The target was single-stranded DNA-binding protein, which coats and protects exposed strands of DNA. Its site was a patch of beta strands and neighbouring loops, and the binder was a helical miniprotein of 65 residues. Every structure and binding effect described here was computed, and none was measured.

Target sequence: MGTSVDWEGNLGSAPEFKEFANGNKDPRRLLRLNVYFDNSIPKADGSGFEDRGGFWANVEYWHRDAEHYANLFQKGMRVMIQGRAIIDNWTKDGKEFSALKVQASRVAILPHRVEAVQLAPSQSYNQPQSEQQHTDRNSTQNDAAPHFDEDIPV

Starting binder sequence: GFRAFMREMMGFFARNPDLSRDEFEEHLERFKKAALKNKRFSESQKIQVMVQLQRITPQYDRAHQ

In silico complex, binder last:
């Protein structure tokens, strides 16, 4: 079902994260990306690349860590998408619609526009705390769940 | 067959760069429907058609501001 693809492109917008109840199981978590998959060909004179016409497609990635991905991916980043391209069909108001969609099995940030990275701490937890003022430790602010757009794309 | 379909589709838009927006969208839908309903095309071939049709739209938009 579907055609396996390994496509590379740039994010056109901020990623979207959604979470859905799953009965008594852990919620299902979705990362949605809108990606421009370019068709860039090296210029003959070596001066760079020419886009010969790419295309937009929506990408869905169901993964337990989707929220983490949504916090890291940013508009304009270059990404690699591995997954299946499918034709998504639906009917609305008596009309038939079809669109290309990618069901990703893996998504990756490519570093083309990344200037710095910060890794999570390793297992060595030394806490050289210069202290003071640790008012931030506590916080408080866990009540600010944002409103999510609850529509699921078709 | 499929190669001839792709050649006709791509050639049609190349020969008709000045379509109105309504005409452009009508022909996009015409080619999409023809490909998706063709039982001789594989799913991979239908996806290639969809990819090419989605490439044509930004090209048209750039040419018509």
């Amino acid at each position: 079902m579907g055609t396996s693809v390994d496509w590379e492109g740039n994010l056109g917008s901020a990623p979207e994260f959604k979470e859905f109840a799953n009965g008594n199981k852990d919620p299902r978590r979705l990362l949605r990306l809108n990606v421009y998959f370019d068709n860039s060909i090296p210029k003959a004179d070596g001066s760079g690349f020419e886009d010969r016409g790419g295309f937009w497609a929506n990408v869905e990635y169901w993964h337990r860590d989707a929220e983490h991905y949504a916090n890291l991916f940013q508009k304009g980043m270059r990404v690699m998408i591995q997954g299946r391209a499918i034709i998504d069909n639906w009917t609305k108001d008596g009309k038939e619609f079809s669109a290309l969609k990618v069901q990703a099995s893996r998504v990756a940030i490519l570093p083309h526009r990344v200037e710095a990275v910060q890794l999570a701490p390793s297992q060595s937890y030394n806490q050289p705390q210069s202290e003071q003022q640790h008012t931030d430790r506590n916080s408080t602010q866990n009540d600010a769940a944002p409103h999510f757009d609850e529509d699921i794309p078709v | 067959g499929f190669r001839a379909f792709m050649r006709e589709m791509m050639g049609f838009f190349a020969r008709n760069p000045d379509l109105s927006r309504d005409e452009f969208e009508e022909h996009l839908e015409r080619f999409k429907k023809a490909a998706l309903k063709n039982k001789r095309f594989s799913e991979s071939q239908k996806i290639q058609v969809m990819v090419q049709l989605q490439r044509i739209t930004p090209q048209y938009d750039r040419a018509h501001q």

The starting binder met the target mainly through its third helix. There, Ile47 lay against target Ala85, Ile86, Ile87 and Leu100, Met50 against target Ile87 and Ala99, and Val51 against target Trp7 and Phe55. Binder Glu43, Gln54 and Arg55 hydrogen-bonded to the target's backbone. From the second helix, Lys32 bonded to the backbone of target Ser98, and Leu36 rested on target Ile87. Each mutant was made from, and compared with, the best design so far, called the parent. All substitutions were in the binder.

The first mutant changed serine 44 to tyrosine and glutamine 54 to phenylalanine. The predicted outcome was a loss of affinity. Ser44 had only grazed target Thr3, but Gln54 had hydrogen-bonded to the backbone of target Trp56 and Leu100, which a phenylalanine side chain cannot do. The mutant could not be placed reliably on the target, and either bulky ring may have been responsible.

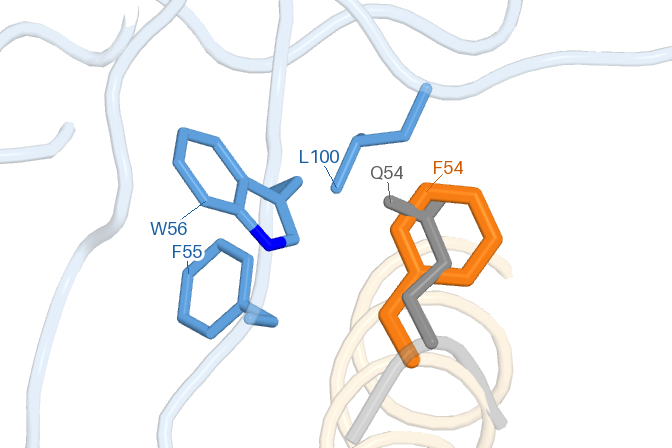
Glutamine 54 to phenylalanine near target Phe55, Trp56 and Leu100, with the old side chain gray, the new one orange and target residues blue. Each close-up shows one of several predicted models, with close polar atoms joined by dashes; a bond that most other predictions lack is treated as absent in the text.

Lysine 32 to glutamate was evaluated with lysine 46 to glycine, and the result was a much looser predicted binder than the parent. No dependable binding arrangement emerged. Glutamate could not donate the hydrogen bond that Lys32 had given to the backbone of target Ser98. Lys46 had merely brushed target Ile87, but glycine there may have destabilized the third helix.

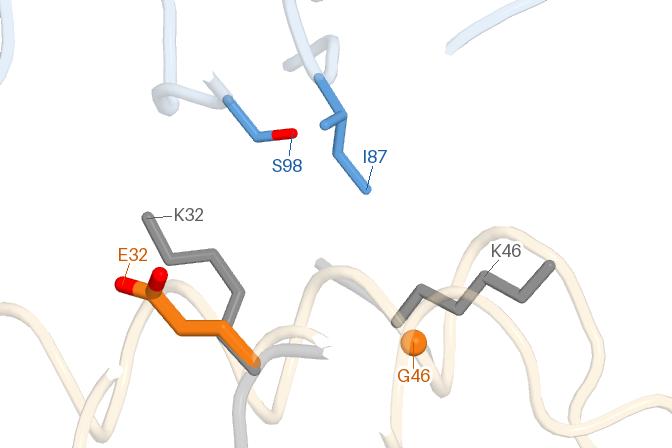
Lysine 32 to glutamate and lysine 46 to glycine beside target Ile87 and Ser98, with the mutant laid onto the parent's pose.

The mutant with serine 44 to threonine and methionine 50 to glutamate was predicted to bind far worse, and was dropped. Its position on the target was uncertain. Met50 had covered target Ile87 and Ala99, and a charge on that nonpolar surface seemed a likelier cause than the modest change at peripheral position 44.

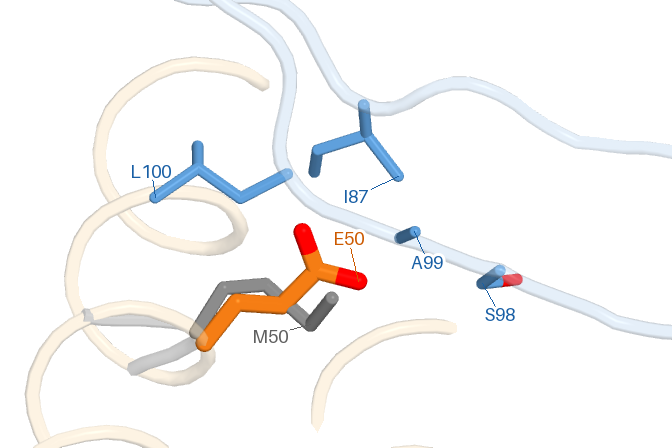
Methionine 50 to glutamate among target Ile87, Ser98, Ala99 and Leu100, with the mutant laid onto the parent's pose.

For methionine 50 to leucine with proline 58 to asparagine, the bottom line was greatly improved predicted binding, and this became the parent. Leu50 kept the contact with target Ile87 and exchanged Ala99 for Leu100. Pro58 had hardly reached target Gly54 and Trp56, whereas Asn58 hydrogen-bonded to the Gly54 backbone. Binder Lys46, Ile47 and Val51 gained packing on target Ile87, Gly2 and Leu100 respectively, although binder Arg55 stopped packing on target Gly53. A snugger nonpolar fit, the new bond and removal of a helix-disrupting proline could each have contributed.

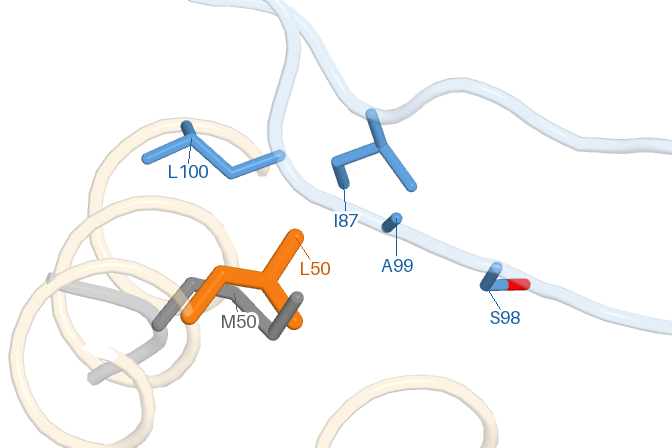
Methionine 50 to leucine among target Ile87, Ser98, Ala99 and Leu100.

With arginine 30 to alanine and aspartate 61 to histidine, the modelled interaction was reinforced, and both substitutions were carried forward. Neither position, in the second and third helices respectively, touched the target consistently before or after, so the contacts did not explain the gain.

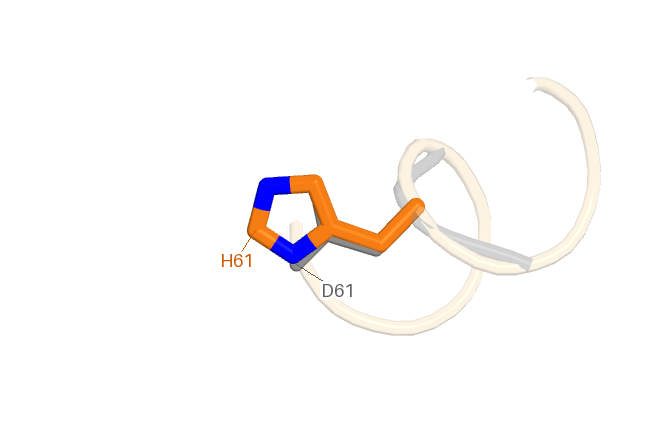
Aspartate 61 to histidine, with the old binder laid onto the new pose and no target residue close enough to be drawn.

Leucine 50 to tyrosine with arginine 62 to asparagine was predicted to impair binding severely. Tyr50 kept leucine's contacts, spread onto target Ser98 and Ala99, and hydrogen-bonded to Ser98. However, binder Lys32, Lys46 and Ile47 each lost some packing, despite new contacts from binder Glu43 and Ile47. Asn62 also gave up arginine's hydrogen bond to target Tyr36 and salt bridge with target Asp51. Crowding by the ring or the loss of those polar links may have outweighed the additions.

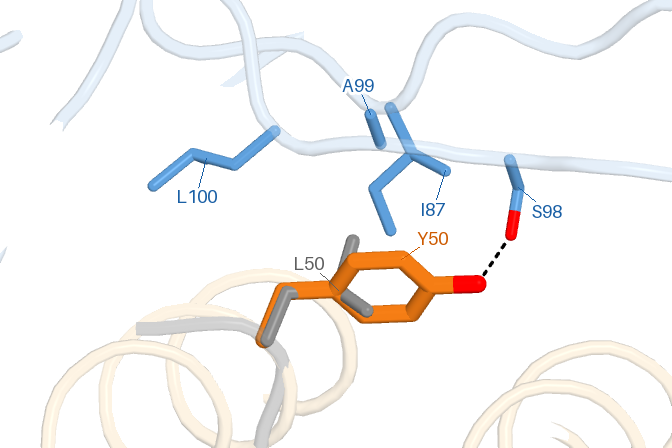
Leucine 50 to tyrosine among target Ile87, Ser98, Ala99 and Leu100.

Next came leucine 36 to glutamine and arginine 55 to leucine. The predicted outcome was a large loss of affinity, with no trustworthy model of the complex. Glutamine put a polar group where Leu36 had covered target Ile87. Arg55 had lain against target Phe55 while bonding to the backbone of target Gly53, and leucine had no way to make that bond.

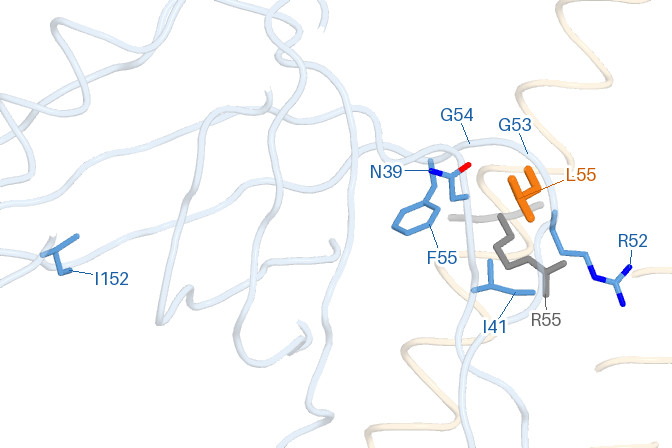
Arginine 55 to leucine near target Asn39, Arg52, Gly53, Gly54 and Phe55.

Glutamine 52 to arginine was evaluated with glutamine 54 to alanine, giving about as tight a predicted binder as the parent, which was retained. Position 52 made no lasting contact in either form. Ala54 still touched target Phe55 but lacked glutamine's hydrogen bond to the backbone of target Trp56. That bond therefore appeared dispensable, unless Arg52 compensated indirectly.

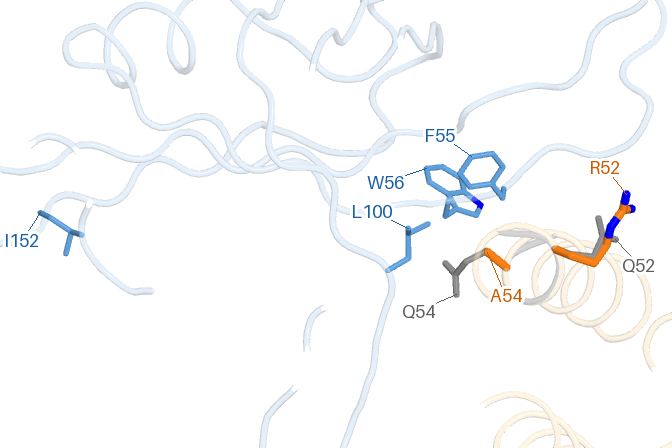
Glutamine 54 to alanine and glutamine 52 to arginine near target Phe55, Trp56 and Leu100.

The mutant with phenylalanine 2 to leucine and lysine 32 to glutamate was expected to bind far worse, and was discarded. It found no reliable placement. Phe2, in the first helix, had no regular target contact, though it may have supported the fold. Both mutants carrying Glu32 had now fared badly, which suggested, without isolating it, that lysine's packing and bond at target Ser98 mattered.

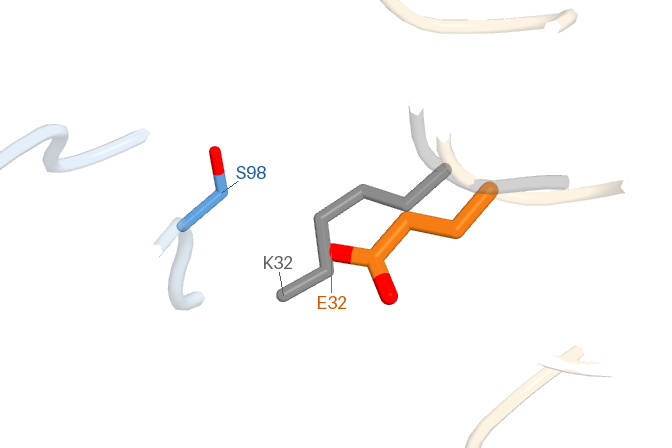
Lysine 32 to glutamate beside target Ser98.

The bottom line on valine 51 to isoleucine with glutamine 54 to serine was much poorer predicted binding. Ser54 preserved glutamine's contacts with target Phe55 and Trp56. Ile51 stayed on target Trp7 and Phe55 but lost Leu100. The binder shifted, separating its Ile47 from target Gly2 and its Arg62 from target Tyr36 and Asp51. Since alanine had been tolerated at 54, the extra bulk at 51 was the more plausible cause.

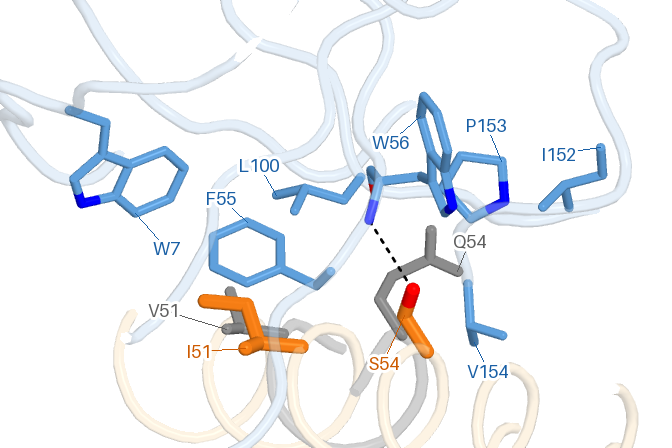
Valine 51 to isoleucine and glutamine 54 to serine near target Trp7, Phe55, Trp56 and Leu100.

With glutamine 52 to glutamate and glutamine 54 to asparagine, the computed interaction was strengthened, and this mutant became the parent. Glu52 stayed clear of the target, while Asn54 kept the packing on target Phe55 and the bond to the Trp56 backbone. The binder shifted, and its Arg62 lost the salt bridge with target Asp51. The shorter amide may have let the helix sit better, but no new contact accounted for the gain.

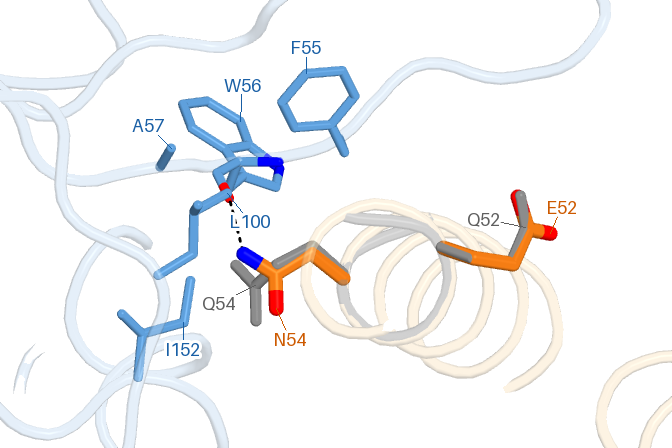
Glutamine 54 to asparagine and glutamine 52 to glutamate near target Phe55, Trp56, Ala57 and Leu100, with the old binder laid onto the new pose.

Leucine 36 to lysine with histidine 61 to lysine was predicted to weaken binding. Lys36 left target Ile87 for a hydrogen bond to target Asn89 and a salt bridge with target Glu96, and binder Leu50 picked up target Ala99. Position 61 remained out of contact. Polar links compete with water, and these may have been worth less than the nonpolar packing they replaced.

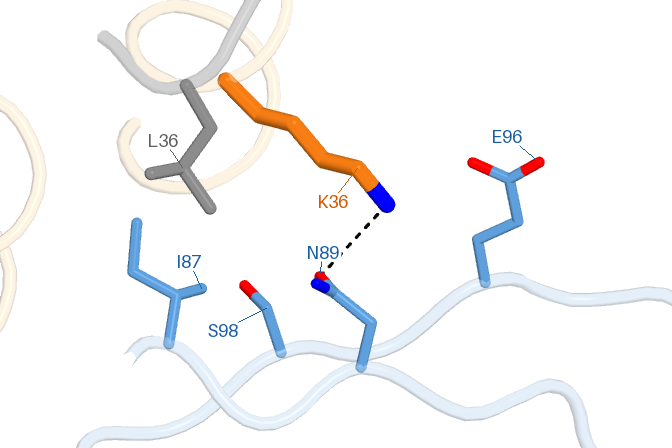
Leucine 36 to lysine near target Ile87, Asn89, Glu96 and Ser98.

Leucine 36 to aspartate was then paired with asparagine 58 to glutamine. The prediction was a steep loss of affinity, and the binder's placement was unresolved. Aspartate brought a charge next to target Ile87. In the parent, Asn58 packed on target Trp56 and hydrogen-bonded to target Tyr36, Trp56 and the Gly54 backbone, an arrangement that a longer amide might have overshot.

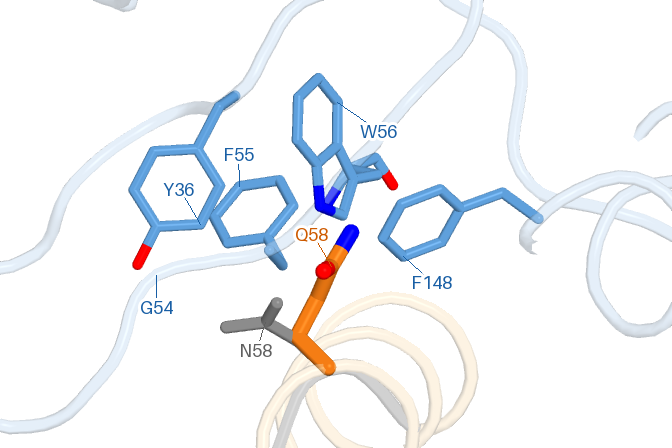
Asparagine 58 to glutamine near target Tyr36, Gly54, Phe55 and Trp56, with the mutant laid onto the parent's pose.

Valine 51 to leucine was evaluated with threonine 57 to tyrosine, producing a far looser predicted binder than the parent. Leu51 touched target Trp7, Phe55 and Leu100, as valine had, and position 57 made no stable contact. Binder Arg62 regained its salt bridge with target Asp51, but binder Arg55 lost its bond to the backbone of target Gly53. A larger residue at 51 may again have nudged the helix, though the contacts explained the size of the loss poorly.

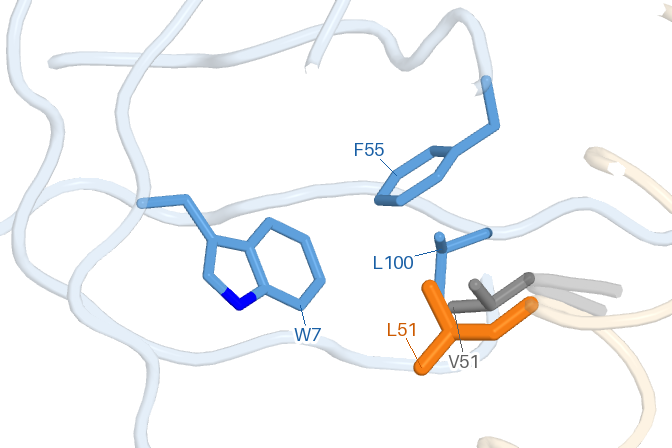
Valine 51 to leucine against target Trp7, Phe55 and Leu100.

The mutant with leucine 36 to phenylalanine and isoleucine 47 to valine was predicted to bind much worse, and was set aside. Phe36 kept target Ile87 and added Ser98. Val47 held only target Ala85, losing Gly2, Ile86 and Ile87, and binder Glu43 lost its bond to the Gly2 backbone. This pointed to an underfilled space at 47, although Phe36 could not be cleared.

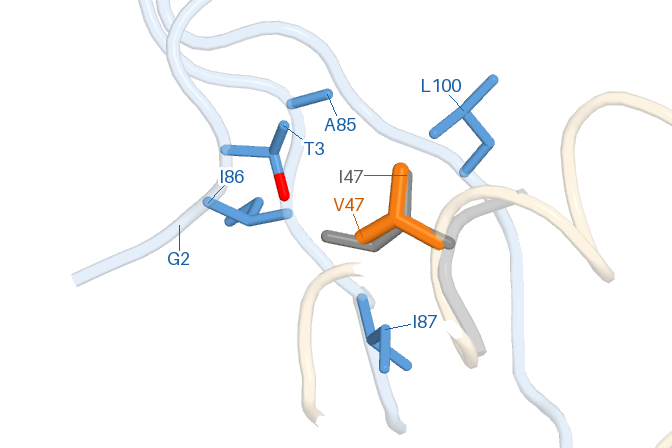
Isoleucine 47 to valine among target Gly2, Ala85, Ile86, Ile87 and Leu100.

For isoleucine 47 to glutamate with arginine 55 to isoleucine, the bottom line was far poorer predicted binding. No convincing complex was modelled. Glutamate placed a charge where Ile47 had nestled against target Ala85, Ile86 and Ile87, while Ile55 could not supply arginine's bond to target Gly53. Either could have been enough.

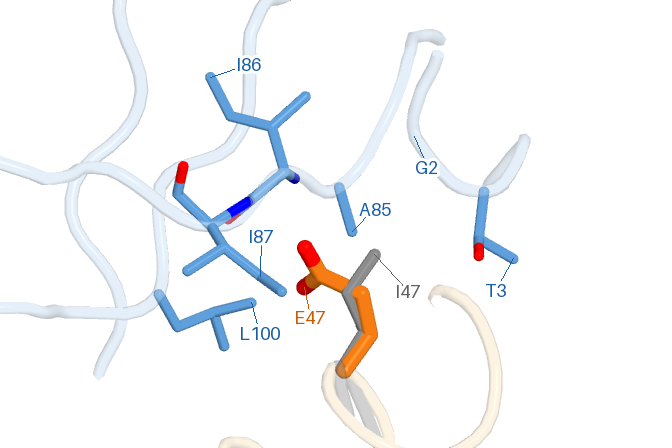
Isoleucine 47 to glutamate among target Gly2, Ala85, Ile86, Ile87 and Leu100, with the mutant laid onto the parent's pose.

With valine 51 to aspartate and asparagine 58 to glutamate, the predicted interaction was badly undermined. The binder had no well-defined position. Burying aspartate against target Trp7, Phe55 and Leu100 would probably have been costly, and glutamate could not donate a hydrogen bond to the backbone of target Gly54 as Asn58 had.

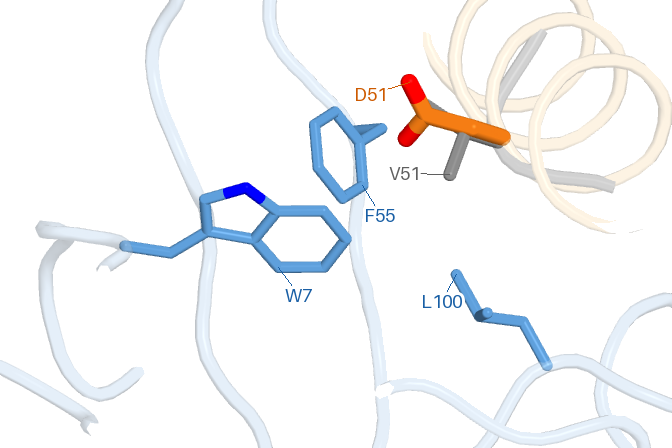
Valine 51 to aspartate against target Trp7, Phe55 and Leu100, with the mutant laid onto the parent's pose.

Threonine 57 to isoleucine with asparagine 58 to phenylalanine was expected to impair binding. Position 57 again stayed off the target. Phe58 packed on target Tyr36 and Trp56 but made none of asparagine's hydrogen bonds, suggesting that aromatic contact did not fully replace them.

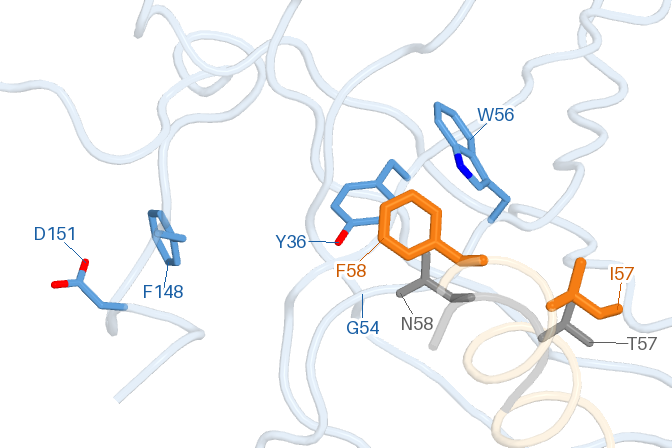
Asparagine 58 to phenylalanine and threonine 57 to isoleucine near target Tyr36, Gly54 and Trp56.

Leucine 36 to glutamate was combined with glutamate 43 to glutamine. The predicted outcome was lower affinity. Glu36 traded packing on target Ile87 for a hydrogen bond to target Ser98. Glu43 had lain on target Met1 and bonded to the Gly2 backbone, whereas Gln43 only skimmed that region, perhaps because a neutral amide accepts hydrogen bonds less strongly than a carboxylate. Both changes may have contributed.

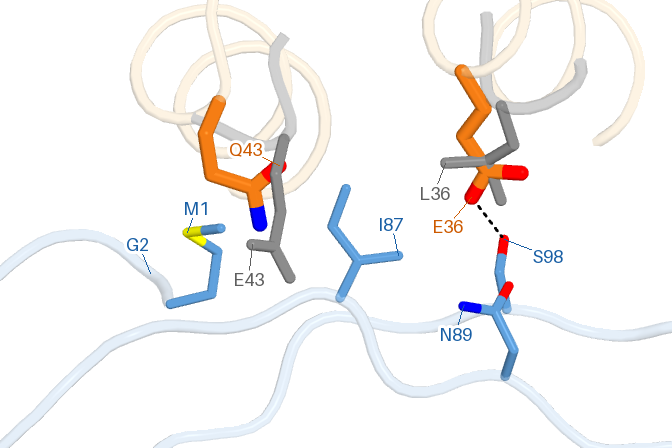
Glutamate 43 to glutamine and leucine 36 to glutamate near target Met1, Gly2, Ile87, Asn89 and Ser98.

The best design overall was the mutant that introduced glutamine 52 to glutamate and glutamine 54 to asparagine. It inherited methionine 50 to leucine, proline 58 to asparagine, arginine 30 to alanine and aspartate 61 to histidine. Its interface was modelled with confidence, and it was predicted to bind far better than the starting design.

Final binder sequence: GFRAFMREMMGFFARNPDLSRDEFEEHLEAFKKAALKNKRFSESQKIQVLVELNRITNQYHRAHQ

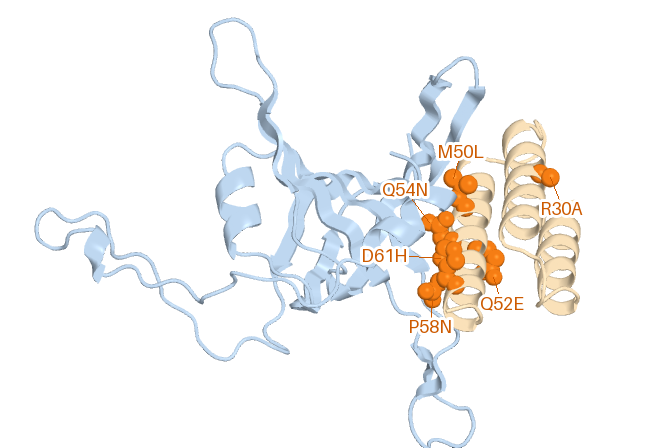
The final complex, with the target pale blue, the binder pale orange and side chains that differ from the start shown as orange spheres.

Because substitutions always came in pairs, the preferences at single positions remained inferences. The predictions favored a nonpolar core of closely matched size: binder Ile47 on target Ala85, Ile86 and Ile87, Leu50 on target Ile87 and Leu100, and Val51 on target Trp7, Phe55 and Leu100. Binder Leu36 and Lys46 completed the cover over target Ile87, and every mutant that replaced Leu36 fared worse.

Around that core, they favored side chains able to hydrogen-bond to the target's backbone: binder Lys32 to target Ser98, Glu43 to target Gly2, Arg55 to target Gly53, and Asn58 to target Gly54, with Asn58 also engaging target Tyr36 and Trp56. Binder position 54 did best with asparagine, although alanine was tolerated.

The predictions argued against charges at binder positions 36, 47, 50 and 51, a smaller residue at 47, larger ones at 50 or 51, glutamate at 32, and nonpolar replacements at 55 or 58. New hydrogen bonds and salt bridges did not rescue mutants that gave up packing on target Ile87.